Side-chain edits in a minibinder against a Bacteroidota nucleotidyl transferase domain

The target was a polymerase nucleotidyl transferase domain-containing protein from unclassified Bacteroidota.

Target sequence: MLNKQKIFQILLSNNENLKEFGIKKIGLFGSFTRNEQTTNSDIDFLIEFLPGRKTFDNYMDLYFYLKTLFNKEIDLKTVKSLPLNRNFTKTVLNEVEYATL

Starting design, a 93-residue minibinder: MSLAEKLKELAESDEGNLKKEYEIIVKALEEGKDEEVVERMVKKLKKSKKFSAEIIEKAAEDISEFLERAKKQGLSAEKTASMLMNKLIDIYQ

This is the structural model for those sequences.
């Protein structure tokens, strides 16, 4: 079963492709970070794009790239899309683990 | 403040409004009402008064192209709505 460690290994193995999307940071949160994932769990990624790189096409391209790479459903959130000063946002930011690309 | 009071504040927050918007968009996309989704987003951009007519027209074109591509590539209504709203939140910030 896919787990946090395997996700990071796959991300690191594909860092050149990921950099082409203009990703400043990519982090894992949710069930995979907490080791609570099931076979049907979505992979929750927190993305920070470099300025000017968050376009509809690039965002969709990244989604399908990651979906194919992991053969699982992907949920992509960005730091700017998280509501400020909410318990959910604080939980995400406290648990997120960033890949070293 | 009690846990119950905190949960009520969260339900009335900007996050709660985003959930309602998400559900409206998902339902419209499931019903094949893509043009209504574009019009809804254009109205929200106009209401903000932060954007020129030129920028809003470009956004409408981008949203229309996004919706067409999402359909062609088999993206679910839920994922389509999530991506659309994530991008629009970025524009407002």
């Amino acid at each position: 079963m896919l787990n946090k460690q395997k996700i990071f290994q796959i991300l690191l193995s594909n860092n050149e492709n990921l950099k082409e999307f203009g990703i400043k940071k990519i982090g894992l949160f949710g069930s995979f970070t907490r080791n609570e994932q099931t076979t049907n769990s979505d992979i929750d990624f927190l993305i920070e794009f470099l300025p000017g790189r968050k376009t509809f096409d690039n965002y969709m391209d990244l989604y399908f790239y990651l979906k194919t790479l992991f053969n699982k459903e992907i949920d992509l959130k960005t730091v700017k899309s998280l509501p400020l000063n909410r318990n959910f946002t604080k939980t995400v930011l406290n648990e997120v683990e960033y890949a070293t690309l | 403040m009690s846990l119950a009071e905190k949960l009520k504040e969260l339900a009335e927050s900007d996050e709660g409004n985003l959930k309602k918007e998400y559900e409206i968009i998902v339902k419209a996309l499931e019903e094949g009402k893509d043009e209504e989704v574009v019009e809804r987003m254009v109205k929200k951009l106009k209401k903000s008064k932060k954007f020129s007519a030129e920028i809003i027209e470009k956004a409408a074109e981008d949203i229309s192209e996004f919706l067409e591509r999402a359909k062609k590539q088999g993206l679910s209504a839920e994922k389509t709505a999530s991506m659309l709203m994530n991008k629009l939140i970025d524009i407002y910030q």

All structures and outcomes were computed rather than measured, so every statement about binding is a prediction drawn from a modeled interface.

The first design carried Arg69Lys, in the binder's fourth helix, and predicted affinity decreased. Arg69 had formed salt bridges with the target's Asp57 and Asp61, hydrogen-bonded to the Asp57 backbone and lain against Met60. With lysine, the complex could not be modeled reliably. Since the charge was preserved, the site probably depended on arginine's reach and its broad, hydrogen-bonding guanidinium group. The starting design remained the incumbent.

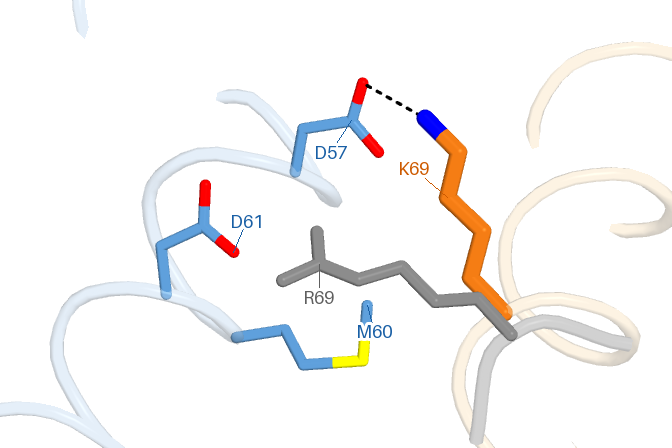
Arg69Lys, with the old side chain in gray, the new one in orange and the target's Asp57, Met60 and Asp61 in blue. Here and below, any dashes link polar atoms that lie close in one sampled model; a bond that most other predictions lack is treated as absent in the text.

Phe66Lys, in the same helix, lowered predicted affinity. The phenylalanine had rested on the target's Phe56 and Met60, whereas the lysine design had no dependable placement. Trading an aromatic ring for a flexible, charged chain likely gave up nonpolar packing and put a charge where it was poorly solvated.

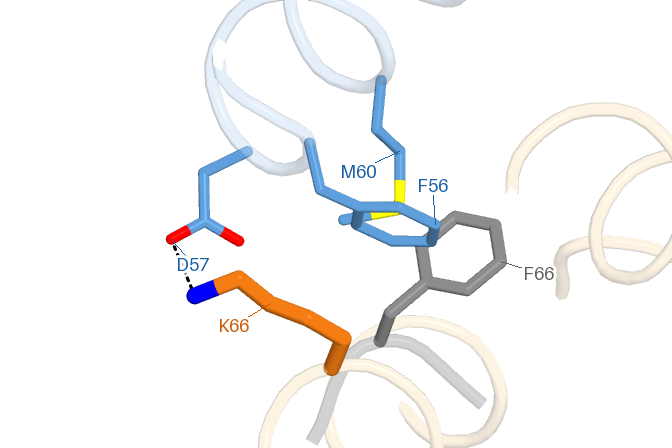
Lys in place of Phe66 (Phe66Lys), beside the target's Phe56, Asp57 and Met60.

Predicted affinity fell with Lys79Glu, in the binder's fifth helix. Lys79 had lain along the target's Tyr63, paired with Glu73 and donated a hydrogen bond to the Ile74 backbone. The edited binder's position was uncertain, but glutamate could supply neither polar interaction and would be expected to repel the target's Glu73.

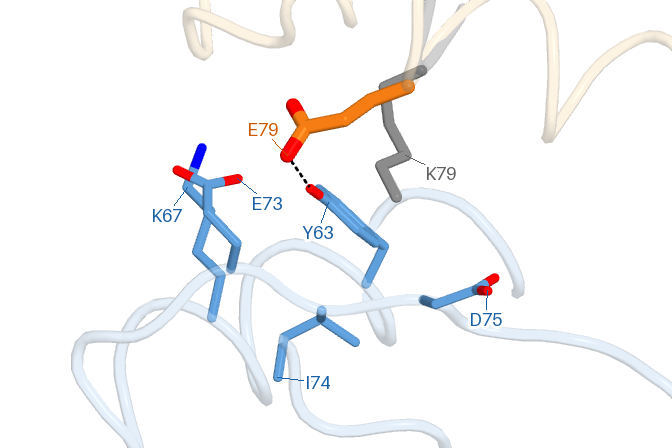
Lys79Glu near the target's Tyr63, Lys67, Glu73, Ile74 and Asp75.

The next design, Arg69Met, had lower predicted affinity than the incumbent. No trustworthy binding mode emerged. Methionine could in principle have kept the nonpolar contact with the target's Met60, but not the salt bridges to Asp57 and Asp61, suggesting that a long, greasy side chain was insufficient here.

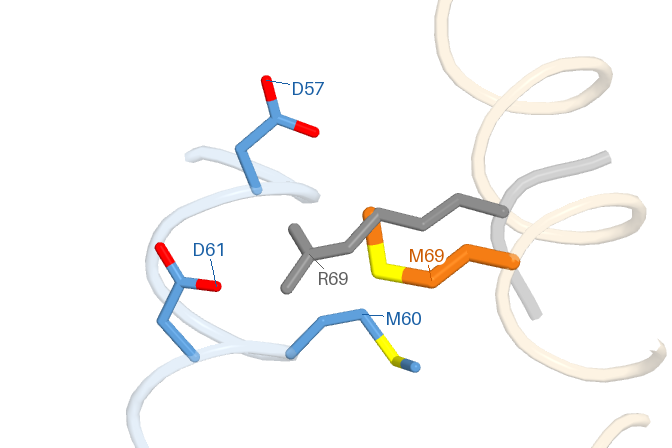
Arg69Met with the target's Asp57, Met60 and Asp61.

Leu75Tyr, in the loop between the binder's fourth and fifth helices, decreased predicted affinity. Leucine had nestled against the target's Tyr63 and Phe64, and the tyrosine design could not be placed with confidence. Although aromatic rings often pack well together, this one may have been too large or rigid for the available space.

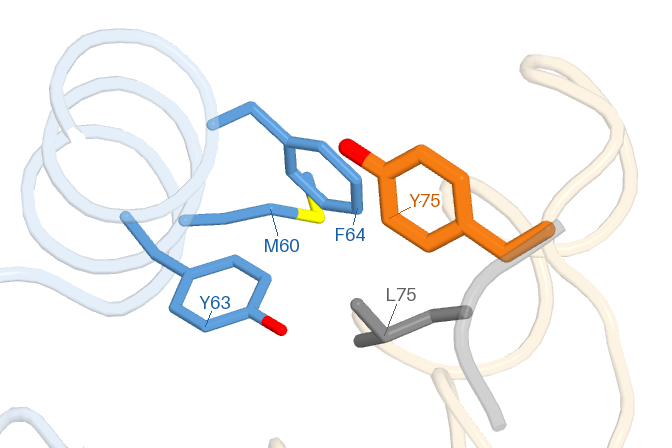
Leu75Tyr beside the target's Met60, Tyr63 and Phe64.

With Arg69Glu, predicted affinity dropped. The edit reversed the charge that had bridged the target's Asp57 and Asp61, and the modeled complex became unreliable. Repulsion was a plausible contributor, though the lysine and methionine results pointed to the loss of arginine itself as the shared cause.

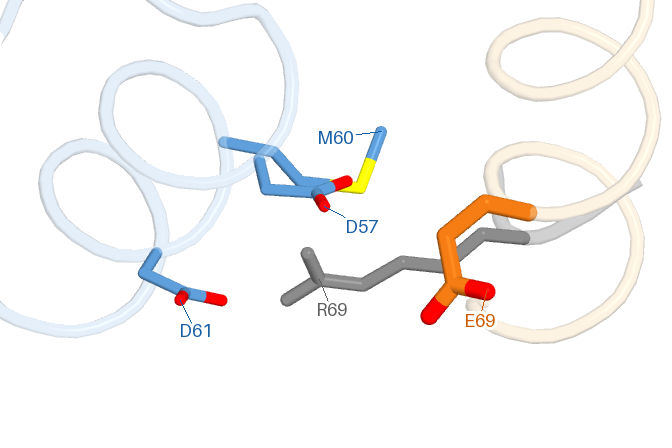
Arg69Glu next to the target's Asp57, Met60 and Asp61.

A decrease in predicted affinity followed Leu75Arg. Where leucine had met the target's Tyr63 and Phe64, arginine yielded no well-defined arrangement. Like tyrosine, it was larger and more polar than leucine, and either property could have disturbed this hydrophobic contact.

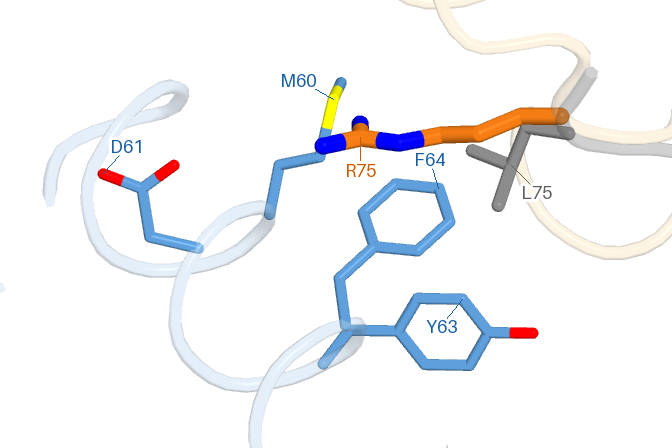
Leu75Arg, overlaid on the earlier design's pose, with the target's Met60, Asp61, Tyr63 and Phe64.

Lys79Asn reduced predicted affinity. The binder's orientation was left in doubt, so no new contacts could be assigned. Asparagine can donate hydrogen bonds, but it is neutral and was probably too short to pass the target's Tyr63 and reach Glu73 and the Ile74 backbone. Together with the glutamate result, this suggested a need for length and positive charge.

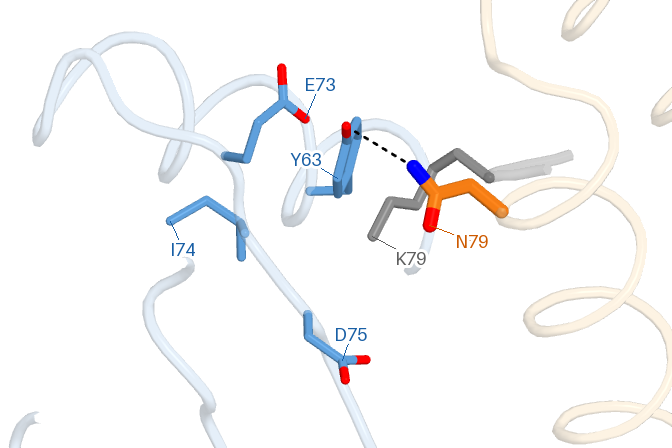
Lys79Asn near the target's Tyr63, Glu73, Ile74 and Asp75.

For Asp62Phe, in the binder's fourth helix, predicted affinity went down. Asp62 had touched the target's Phe56, which made an aromatic partner chemically plausible, yet the design gave no credible complex. The binder's Ile63, Phe66 and Leu84 already surrounded that ring, and another bulky group may have crowded it. None of the edits so far was kept.

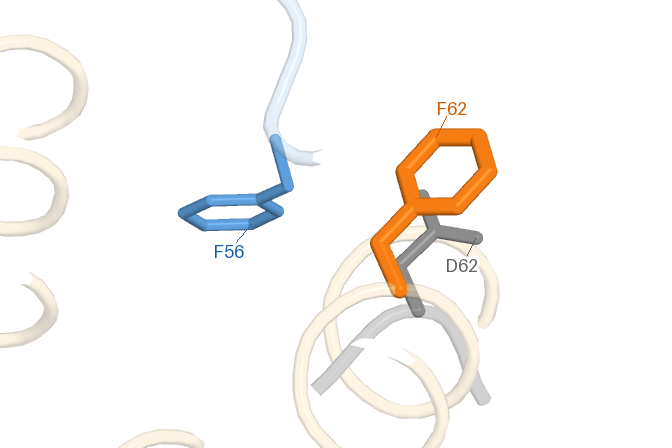
Asp62Phe beside the target's Phe56.

Glu12Arg, in the binder's first helix, increased predicted affinity. Neither glutamate nor arginine made a persistent contact with the target, so direct interactions did not explain the gain. A change in overall charge or in the binder's own conformation was possible but unproven. This design became the incumbent, and subsequent designs carried Arg12.

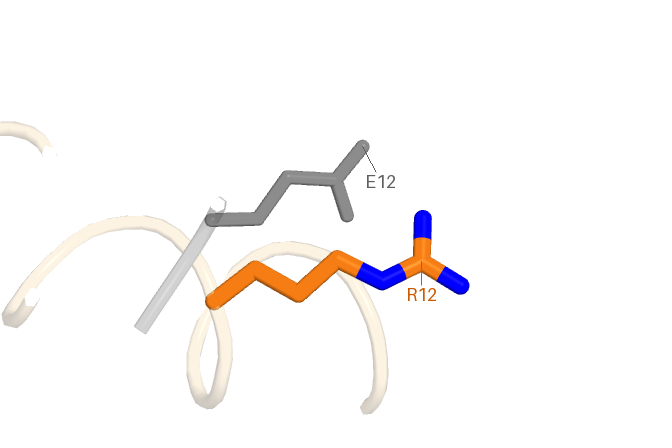
Glu12Arg, with the earlier binder overlaid on the new pose and no target residue near enough to be drawn.

Leu75Phe brought a large decrease in predicted affinity. In the new incumbent, Leu75 contacted the target's Met60 as well as Tyr63 and Phe64, and with phenylalanine the docking became uncertain. Because phenylalanine is nonpolar, polarity alone could not account for the losses at this position. All three replacements were larger than leucine, making size and shape the likelier constraint.

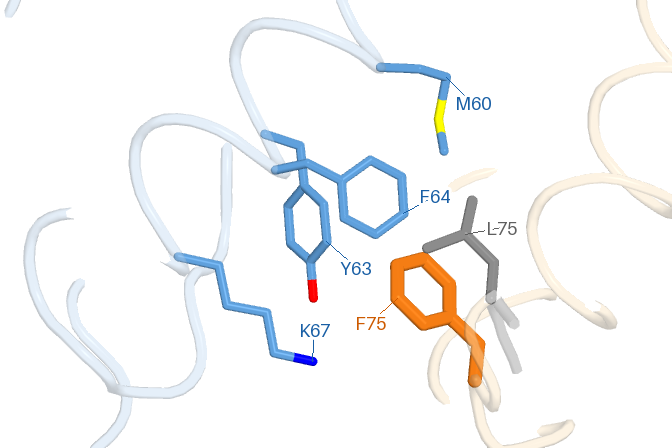
Leu75Phe with the target's Met60, Tyr63, Phe64 and Lys67.

Predicted affinity declined with Asn86Leu, in the binder's fifth helix. Asparagine in the incumbent and leucine in this design both lay against the target's Ser81, while elsewhere the binder's Glu65 came close to the like-charged Asp57 of the target. That repulsion may have contributed. So may the loss of an amide that, in the starting design, had hydrogen-bonded to the target.

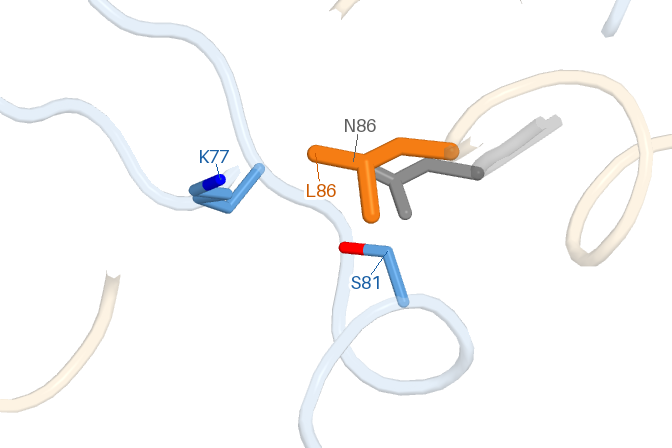
Asn86Leu near the target's Lys77 and Ser81.

Leu18Ile, in the binder's second helix, left predicted affinity essentially unchanged. Leucine had made no lasting target contact, and isoleucine only grazed the target's Arg86. A swap between similar hydrophobic residues at the rim of the interface apparently mattered little, and the incumbent stood.

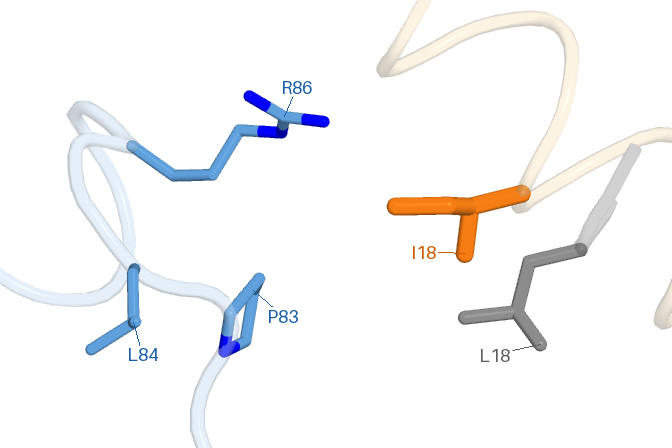
Leu18Ile near the target's Pro83, Leu84 and Arg86.

The design with Asp90Thr, in the binder's fifth helix, showed decreased predicted affinity. Asp90 had packed against the target's Lys54 and formed a salt bridge with it. The threonine design lacked a convincing fit, perhaps because a neutral side chain could not maintain that pairing. Threonine's branching near the backbone is also poorly suited to helices.

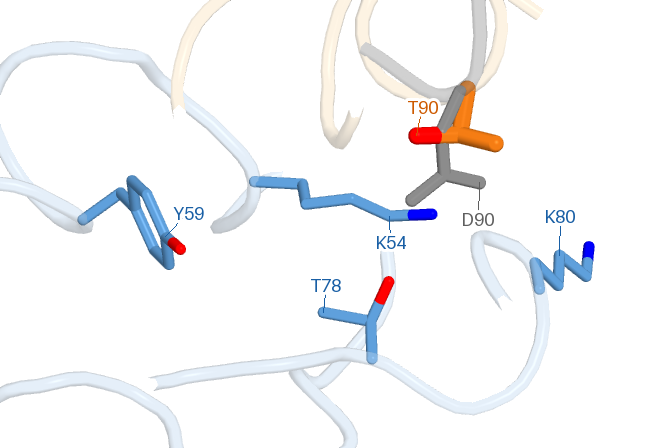
Asp90Thr with the target's Lys54, Tyr59, Thr78 and Lys80.

Ala70Ile, in the binder's fourth helix, decreased predicted affinity sharply. Alanine had only brushed the target's Met60, and isoleucine left the interface unresolved in the model. The light contact probably did not signal a cavity to fill. A branched side chain may instead have obstructed the packing of the binder's Phe66, Arg69 and Met83 around that methionine.

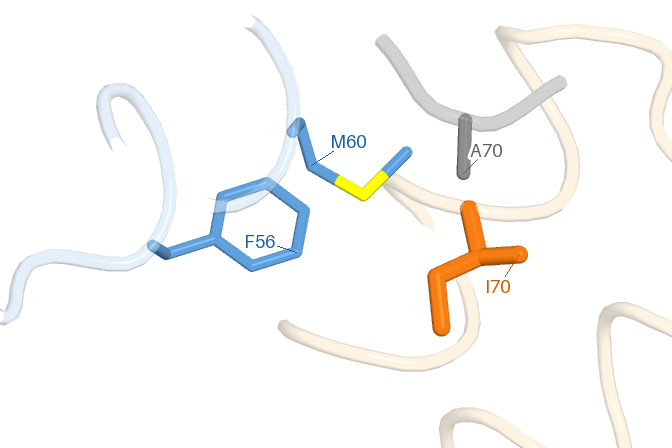
Ala70Ile beside the target's Phe56 and Met60.

Lys87Ala, in the binder's fifth helix, produced a large increase in predicted affinity. Lysine had lain against the target's Phe56 and Tyr59. Alanine kept the Tyr59 contact and added a backbone hydrogen bond to the target's Ser81, and the binder shifted position. The binder's Lys79 now packed against the target's Glu73, its Met83 backbone hydrogen-bonded to Tyr59, and its Asn86 hydrogen-bonded to Asp75. Removing a long, charged chain from an aromatic surface likely let the helix seat more closely. The edit was retained.

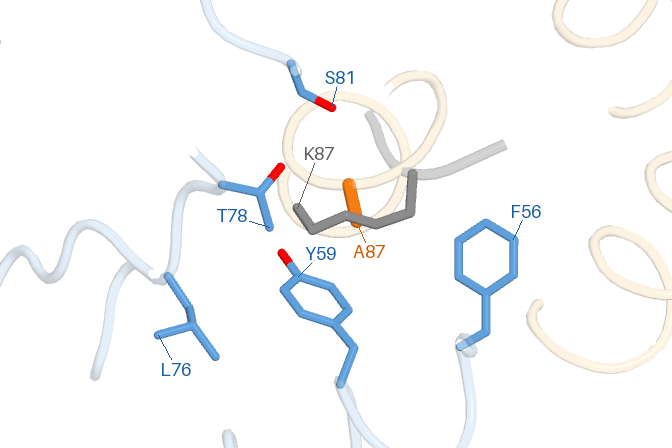
Lys87Ala with the target's Phe56, Tyr59, Leu76, Thr78 and Ser81.

The best design overall combined Glu12Arg and Lys87Ala. Its predicted affinity was far higher than that of the starting design, and its interface was modeled with confidence.

Final sequence: MSLAEKLKELARSDEGNLKKEYEIIVKALEEGKDEEVVERMVKKLKKSKKFSAEIIEKAAEDISEFLERAKKQGLSAEKTASMLMNALIDIYQ

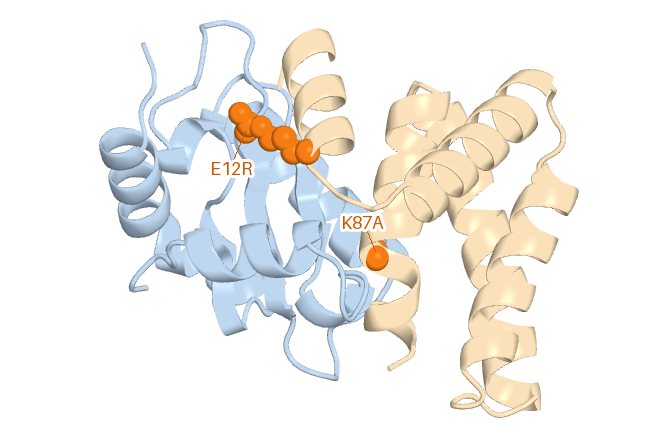
The whole final complex, with the target in pale blue, the binder in pale orange and the side chains that differ from the start as orange spheres.

Overall, the predictions favored a binder that covered the target's helical patch of Phe56, Tyr59, Met60, Tyr63 and Phe64 with closely fitted nonpolar side chains. These included aromatic Phe66 and moderately sized Leu75, along with Ile63, Met83 and Leu84, which were not varied. Around this core, the models preferred matched charges: binder Arg69 against the target's Asp57 and Asp61, binder Lys79 against Glu73, and binder Asp90 against Lys54. They also preferred polar asparagine at binder position 86, which in the best design hydrogen-bonded to the target's Asp75–Thr78 strand.

Small side chains were favored at binder positions 70 and 87, as was arginine over glutamate at 12, for reasons the contacts did not reveal. The predictions argued against added bulk at 62, 70 or 75, lysine at 66 or 87, and removing or reversing the paired charges. At position 69, even lysine was not predicted to stand in for arginine.